# An antibody Fv against the spliceosomal protein DIB1

The starting design was an antibody Fv whose heavy chain (HC) and light chain (LC) sat over a helix of DIB1 and its neighbouring loops.

Starting design: VH: QVQLKQSGPGLVAPSQSLSITCTVSGFSDGLITASWVRQPPGKGLEWLGVIGLFGSTGYNSALKSRLTISKDNSKSQVFLKMNSLQSEDTARYYCASIKGYPTGLEYWGQGTSVTVSA VL: DVLMTQSPLSLPVSLGDQASISCRSSQSLLDIFGIENLEWYLQKPGQSPKLLIYKVSKRFSGVPNRFSGSGSGTDFTLKISRVEAEDLGVYYCFQSSYESQTFGGGTKLEIK

Target: MSYFLPHLTNGWQVDQAILSEEDRVVVIRFGHDWDPTCMKMDETLYGIAEKVKNFAVDITEVPDFNKMYELYDPCTVMFFFRNKHIMIDLGTGNNNKINWALEDKQELIDIIETVYRGARKGRGLVVSPKDYSTKYKY

Computed backbone of the complex, before any changes:
């Protein structure tokens, strides 16, 4: 079964996607559709598409952000609310992104709800409801 | 109470460069996005370019080779540089910005009147 | 680039009249998000432009409901149901659906 997130094909579209939602978290997956880690993450993201705005970016096609956000992993997921990149402390040592596949939809939902509540209060950094330090050190 | 304050020269010699700074105040801790727009005397608005939330730029295709838009989020500043000015570049130059979601160019600077004289 | 053509260039009215301004784009303004990023601005003499309408038909905060936007694809309209003196000035349509963004040529709303 193929899982297709809407694609952003240039830097302008990425900026517009981040601003596309007034009151929902925007989630962007950077990587490649063909990458196994991206495929697993895209399946989870597709399954929650009714709760958030999800987008995919091919990091070769849109290299604009690679240096700035260190998009060198096969799969990177980042969270945005309005005009902010929302960081989340996952216990991994990297608060800027998720660079592994979350296969449990409820875990991802819990993370996104935490991001949403903090971002609405004006916070740029939130603490994950689950600690990932023992599984995914950065 | 978002405010955009512009600074820069009012008189520029032909073939020289224009630099205008737009300082944004009243935004909470967000990243800055901004557009630059000019208006020659007695004429309509002309879009020059944009710098997006994450720093990607877009430019008016006819002017692209002469324009550079940049920003410094830590100083809440956006910059316009335009090279090789000619008399037809005489105009009022505006910076404009949007709030953290897409409504349009909600906030405008006062404008910088730029005259290119021989 | 997307060309934005406004008509008429000048629109003389009496106060209380209905006014209608047309804006046509050379390409569809529907973007990949399913949004038409068509905006209307009013510029009064000596002032910066002011946002009136965004996304074709949404009134910006504080804009009176006598302003309405409509249209789709390549054809868009701004209507003012009863023109007041404060509505006089130059109206611009603007598209931001594409990386290269464009203003229309302007329509001057003025007293007969």
């Amino acid at each position: 079964m193929s899982y297709f997130l809407p694609h952003l094909t240039n830097g302008w579209q990425v900026d517009q996607a981040i601003l596309s939602e007034e009151d929902r978290v925007v989630v962007i997956r950077f990587g490649h559709d063909w990458d196994p880690t991206c495929m697993k993450m895209d399946e989870t993201l597709y399954g929650i598409a009714e709760k958030v705005k999800n987008f995919a970016v091919d990091i070769t096609e849109v290299p604009d952000f690679n240096k700035m956000y260190e998009l060198y992993d096969p799969c990177t997921v980042m969270f945005f609310f309005r005009n902010k990149h929302i960081m989340i402390d996952l216990g991994t040592g990297n608060n800027n992104k998720i660079n592994w596949a979350l296969e449990d939809k409820q875990e991802l939902i819990d993370i996104i709800e935490t991001v949403y509540r903090g971002a609405r209060k004006g916070r740029g950094l939130v603490v994950s409801p689950k600690d990932y330090s023992t599984k995914y050190k950065y | 109470q978002v405010q955009l304050k512009q600074s820069g020269p009012g008189l520029v010699a032909p073939s020289q460069s224009l630099s205008i700074t737009c300082t944004v105040s009243g935004f909470s801790d967000g990243l800055i996005t901004a557009s630059w727009v000019r208006q020659p005397p007695g004429k309509g608005l002309e879009w020059l370019g944009v710098i997006g939330l994450f720093g990607s730029t877009g430019y008016n295709s006819a002017l692209k080779s002469r324009l550079t838009i940049s920003k410094d989020n830590s100083k809440s500043q956006v910059f316009l540089k335009m090279n090789s000015l000619q008399s037809e570049d005489t105009a009022r130059y505006y910076c404009a910005s949007i709030k953290g979601y897409p409504t349009g160019l909600e906030y405008w600077g006062q404008g910088t009147s730029v005259t290119v004289s021989a | 680039d997307v060309l934005m053509t406004q008509s008429p260039l000048s629109l003389p009215v009496s106060l209380g009249d209905q006014a209608s301004i047309s804006c046509r784009s050379s390409q569809s303004l529907l973007d990949i998000f399913g949004i038409e990023n068509l905006e209307w601005y009013l510029q009064k003499p000596g002032q910066s432009p002011k946002l009136l309408i965004y996304k074709v038909s949404k009134r910006f905060s504080g804009v009176p409901n006598r302003f309405s936007g409509s249209g789709s694809g390549t054809d868009f309209t701004l209507k003012i149901s009863r023109v007041e003196a404060e509505d006089l000035g130059v109206y611009y349509c603007f598209q931001s659906s594409y990386e290269s963004q464009t203003f229309g040529g302007g329509t001057k709303l003025e007293i007969k």

Numbering is sequential along each chain, and residues without an HC or LC label belong to DIB1. HC F54 lay among I18, F65, Y69, F80 and H85, while HC L53 and HC S56 hydrogen-bonded to D15. The third HC loop reached L19, R82 and N83, and LC F33 rested against L8, Q16, A17 and F55. All structures and binding outcomes described here were computed, not measured.

## L to G at HC position 53

L to G at HC position 53 moved predicted binding upward from the start. The leucine had leaned on N83. Glycine kept the backbone hydrogen bond to D15, while HC L31 and HC T33 gained bonds to N83, and HC F54 exchanged H85 for V14. Removing the side chain probably let the first HC loop approach N83. The mutation was carried forward.

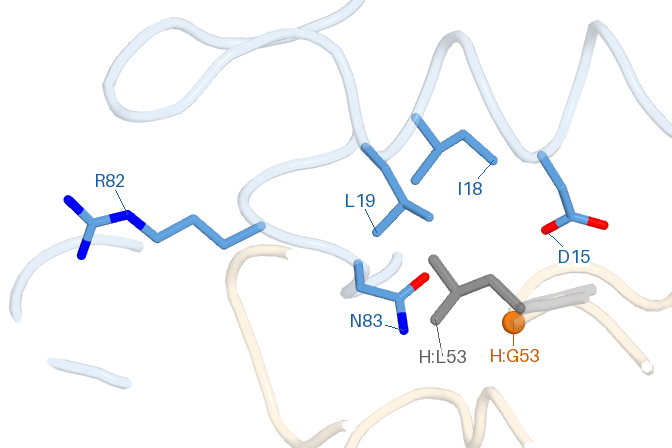
L to G at HC position 53 near D15 and N83, with the old side chain gray, the new residue orange and target residues blue. Each close-up shows one of several predicted models, with close polar atoms joined by dashes; the text follows the consensus of the predictions, so the two can differ.

## F to P at HC position 54

The mutant with proline at HC position 54 was predicted to bind more weakly than the best design so far. Proline still met I18, F65 and Y69, but missed V14, F30, M78 and F80. Backbone hydrogen bonds from HC positions 53 through 56 to D15 vanished. Lacking an amide hydrogen, proline probably disrupted the loop's hold on that carboxylate.

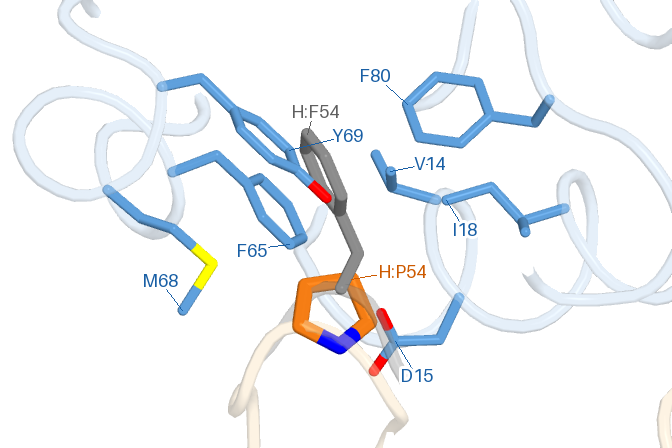
F to P at HC position 54, with D15, I18, F65, Y69 and F80.

## G to P at HC position 55, Y to F at LC position 98

Together, HC P55 and LC F98 were predicted to be neutral for binding, and were not kept. Proline traded glycine's backbone bond to D15 for contact with M68, perhaps an even exchange. Either aromatic ring at LC position 98 only grazed W12.

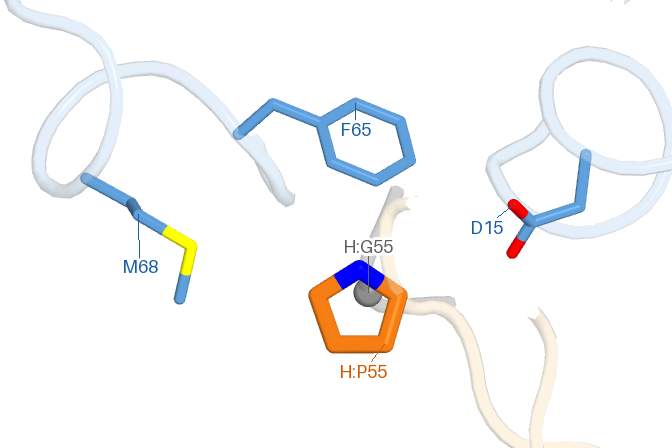
G to P at HC position 55, with D15, F65 and M68.

## D to Y at HC position 29, V to I at HC position 50

With HC Y29 and HC I50, predicted binding rose, and both were retained. Tyrosine gave up a salt bridge to K84 and merely brushed R82, which HC Y101 stopped contacting. Neither residue at HC position 50 touched DIB1 consistently. These contacts did not explain the gain.

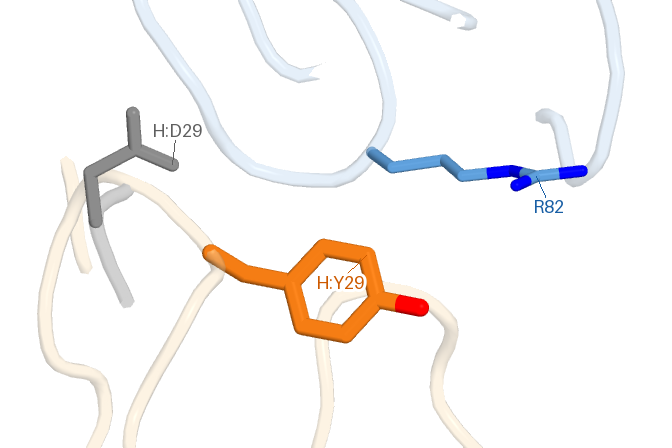
D to Y at HC position 29 near R82, with the old binder laid onto the new pose.

## G to P at HC position 52, Y to D at LC position 98

Against the best design so far, the mutant with HC P52 and LC D98 was modelled as binding far more weakly. Proline pressed on D15, which glycine had scarcely reached. HC S56 lost G11 and bonded to D64, and HC F54 lost F30. LC position 98 stayed marginal to W12. Proline may have distorted the loop, although the added charge could also have contributed.

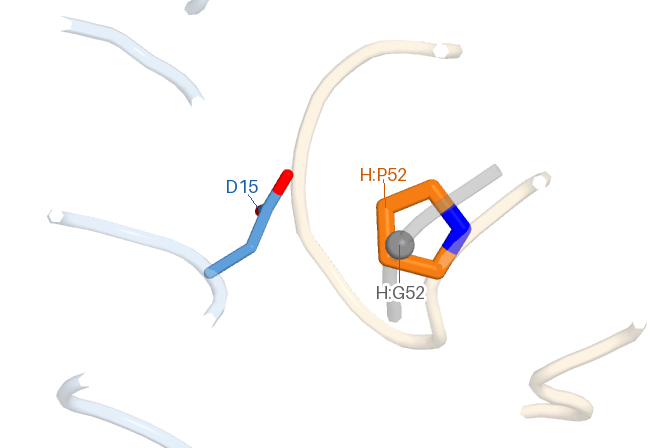
G to P at HC position 52, beside D15.

## G to L at HC position 52, N to L at LC position 37

Leucines at HC position 52 and LC position 37 were predicted to benefit binding, and both were carried forward. HC L52 lay against W12, D15 and Q16, whereas LC L37 gained only a glancing contact with Q16. HC F54 picked up packing with D15, N83 and K84, losing F30, M78 and its hydrogen bond to Y69. Fuller coverage of the helix was a plausible cause, but neither mutation was tested alone.

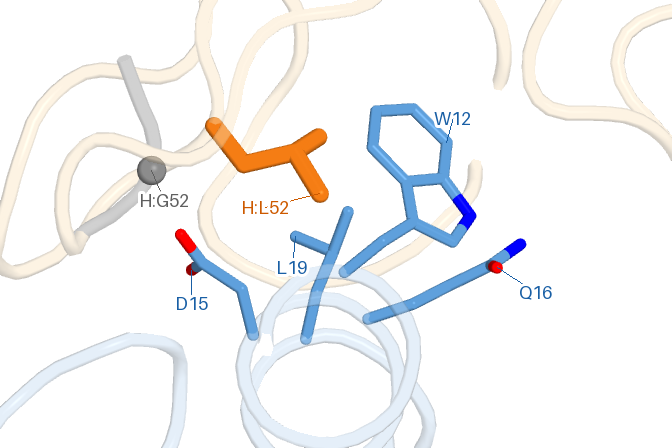
G to L at HC position 52, with W12, D15, Q16 and L19.

## Y to G at HC position 101, I to F at LC position 32

HC G101 with LC F32 sent predicted binding sharply downward. The tyrosine had rested on E22 and R82, while glycine only skimmed L19, E21 and E22. LC position 32 kept its contact with Q13. HC P102, HC T103 and LC Y54 gained contacts to E22, suggesting a rearrangement that failed to compensate.

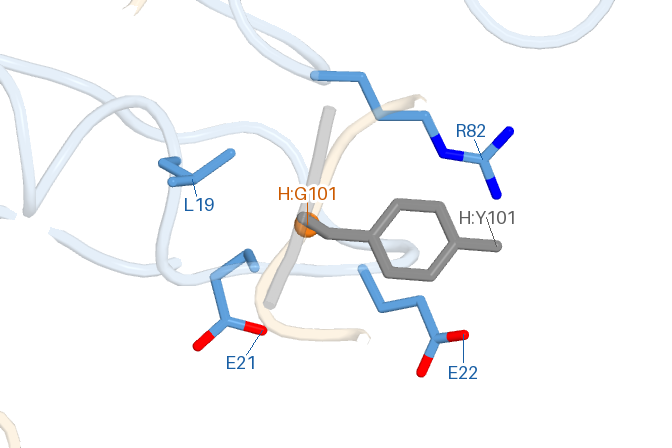
Y to G at HC position 101, with L19, E21, E22 and R82.

## L to S at HC position 52, F to Y at HC position 54

The mutant combining HC S52 and HC Y54 was predicted to bind much more weakly than the best design so far. It could not be placed reliably on DIB1, leaving its contacts unknown. Serine may have forfeited leucine's packing on the helix, and tyrosine's hydroxyl may have suited the largely nonpolar pocket poorly.

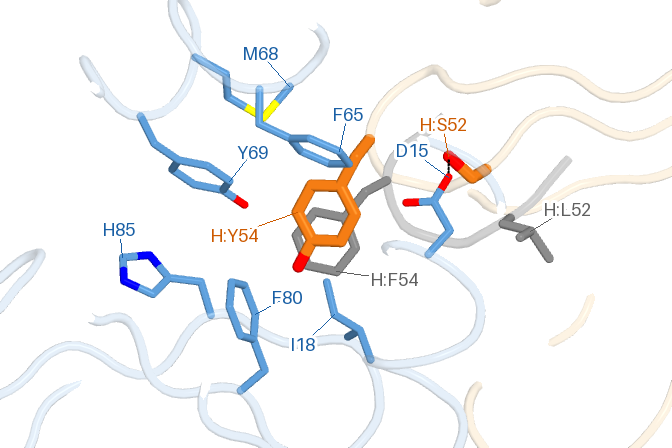
L to S at HC position 52 and F to Y at HC position 54, with D15, I18, F65, Y69 and F80.

## T to L at HC position 103

Leucine at HC position 103 was predicted to be strongly detrimental. Threonine had made no lasting target contact, whereas leucine reached L19 and HC Y101 gained a hydrogen bond to E22. The added contacts left the loss unexplained; threonine may have supported the loop's shape.

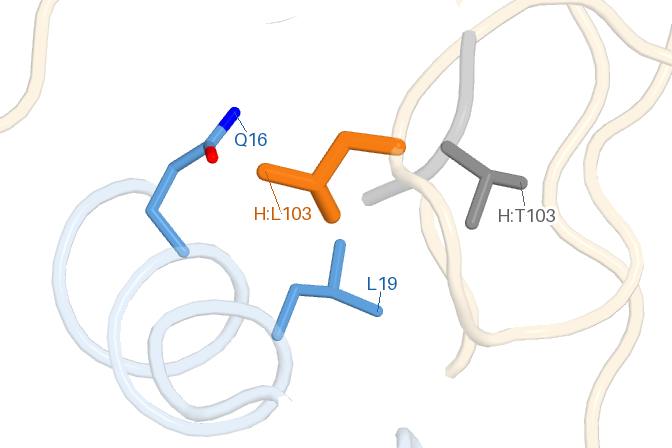
T to L at HC position 103 near Q16 and L19, with the old binder laid onto the new pose.

## L to R at LC position 37, E to L at LC position 99

With LC R37 and LC L99, computed binding fell steeply. Arginine only brushed Q16, L19 and S20, while leucine met W12 as glutamate had. LC I35 gained S20, but HC L52 lost Q16, HC F54 lost N83, and HC L31 lost its bond to the N83 backbone. A bulky charge without an acidic partner may have unsettled the interface.

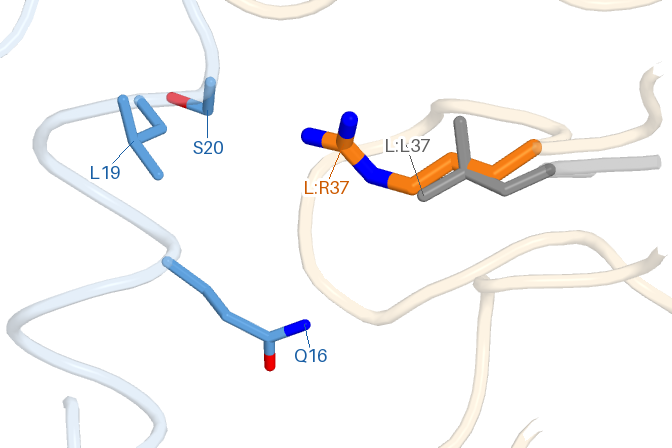
L to R at LC position 37, with Q16, L19 and S20.

## I to F at LC position 32, Y to N at LC position 98

The mutant with LC F32 and LC N98 was expected to bind about as well as the best design so far, and was not adopted. These positions still met Q13 and grazed W12, respectively. HC G100 gained a backbone bond to N83, while HC F54 lost K84 and LC F33 lost L8. Tolerance of LC F32 here suggested that its earlier pairing had suffered mainly from removing HC Y101.

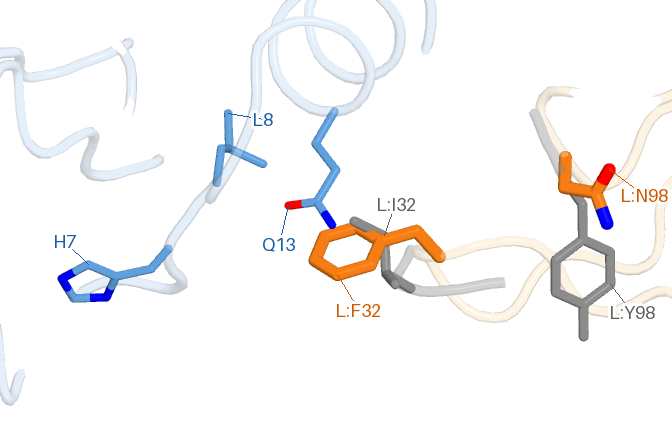
I to F at LC position 32 and Y to N at LC position 98, with H7, L8 and Q13.

## G to R at HC position 30, S to H at HC position 56

HC R30 with HC H56 was predicted to harm binding. Histidine preserved serine's hydrogen bonds and added one to D64, plus packing against G11 and F65. Arginine lost glycine's faint contacts with R82, N83 and K84. HC L31 also lost its bond to the N83 backbone, and HC F54 left N83 and K84. Loosening that target loop may have outweighed the gains.

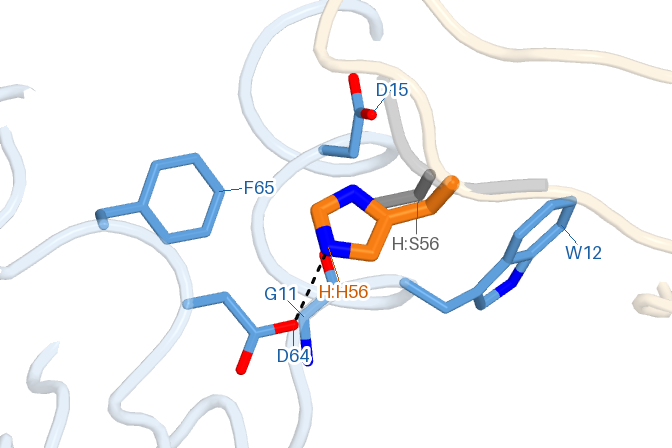
S to H at HC position 56, with G11, W12, D15, D64 and F65.

## T to L at HC position 57, F to W at LC position 33

HC L57 with LC W33 lowered predicted binding greatly. Leucine, like threonine, hardly reached W12. Tryptophan retained L8 and F55 but lost Q16 and A17, and HC F54 lost K84. The larger ring may have fitted poorly against the helix, though its effect was not isolated.

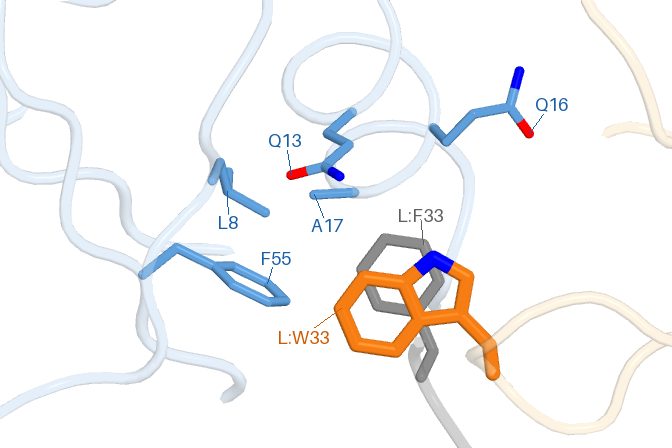
F to W at LC position 33, with L8, Q16, A17 and F55.

## T to S at HC position 33, F to V at LC position 33

Compared with the best design so far, the mutant with HC S33 and LC V33 had far weaker modelled binding. No dependable arrangement of the complex emerged. Valine was probably too short to span phenylalanine's patch, and serine may have held N83 less steadily than threonine.

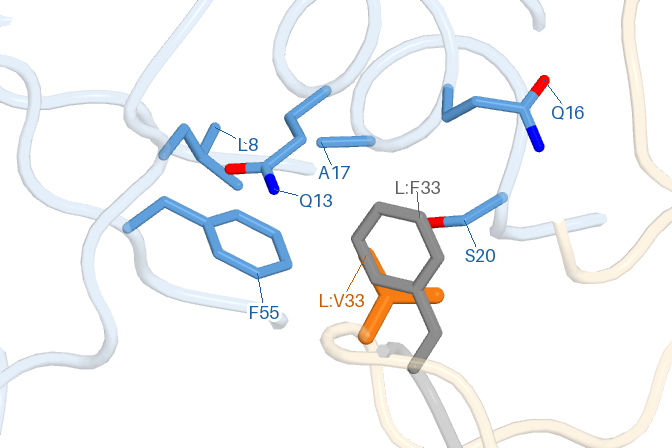
F to V at LC position 33, with L8, Q16, A17 and F55.

## G to N at HC position 30, G to F at HC position 53

HC N30 with HC F53 was predicted to be severely detrimental, and the mutant's placement was uncertain. HC G30 had skirted N83, and HC G53 had bonded to D15. Crowding at HC position 53 would agree with the earlier benefit of removing leucine, but asparagine could have shared responsibility.

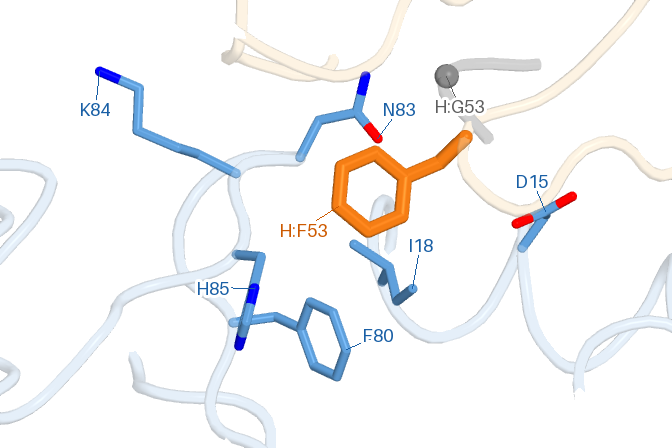
G to F at HC position 53, with D15, I18, N83 and K84.

## The resulting design

The best design overall carried D to Y at position 29, V to I at 50, G to L at 52 and L to G at 53 in HC, with N to L at LC position 37. It was predicted to bind far better than the start, through a confidently modelled interface.

Final design: VH: QVQLKQSGPGLVAPSQSLSITCTVSGFSYGLITASWVRQPPGKGLEWLGIILGFGSTGYNSALKSRLTISKDNSKSQVFLKMNSLQSEDTARYYCASIKGYPTGLEYWGQGTSVTVSA VL: DVLMTQSPLSLPVSLGDQASISCRSSQSLLDIFGIELLEWYLQKPGQSPKLLIYKVSKRFSGVPNRFSGSGSGTDFTLKISRVEAEDLGVYYCFQSSYESQTFGGGTKLEIK

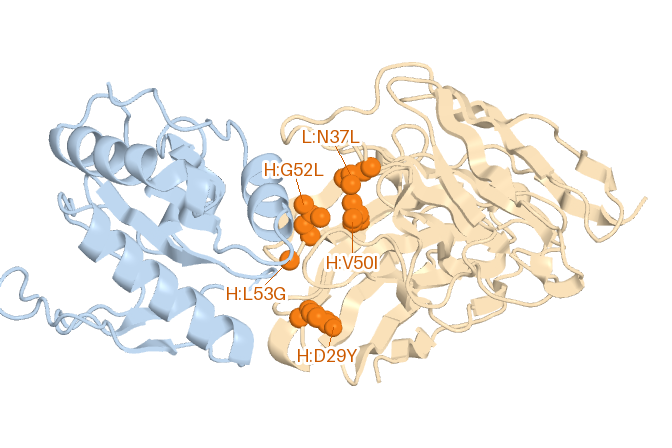
The final complex, with DIB1 pale blue, the binder pale orange and side chains differing from the start as orange spheres.

## What DIB1 asked of a binder

The predictions favored a second HC loop that surrounded D15 with backbone hydrogen bonds: leucine at position 52 against the helix, glycine at 53, phenylalanine at 54 in the nonpolar pocket, and a small polar serine at 56. Around it, they favored HC L31 and HC T33 bonding to N83, aromatic HC Y101 against E22 and R82, and LC F33 spanning L8, Q16, A17 and F55.

They disfavored bulk at HC position 53, proline at HC position 54 and leucine at HC position 103. Paired mutations also cautioned against proline or serine at HC position 52, arginine at LC position 37, and resizing LC F33. Added contacts alone did not ensure stronger predicted binding.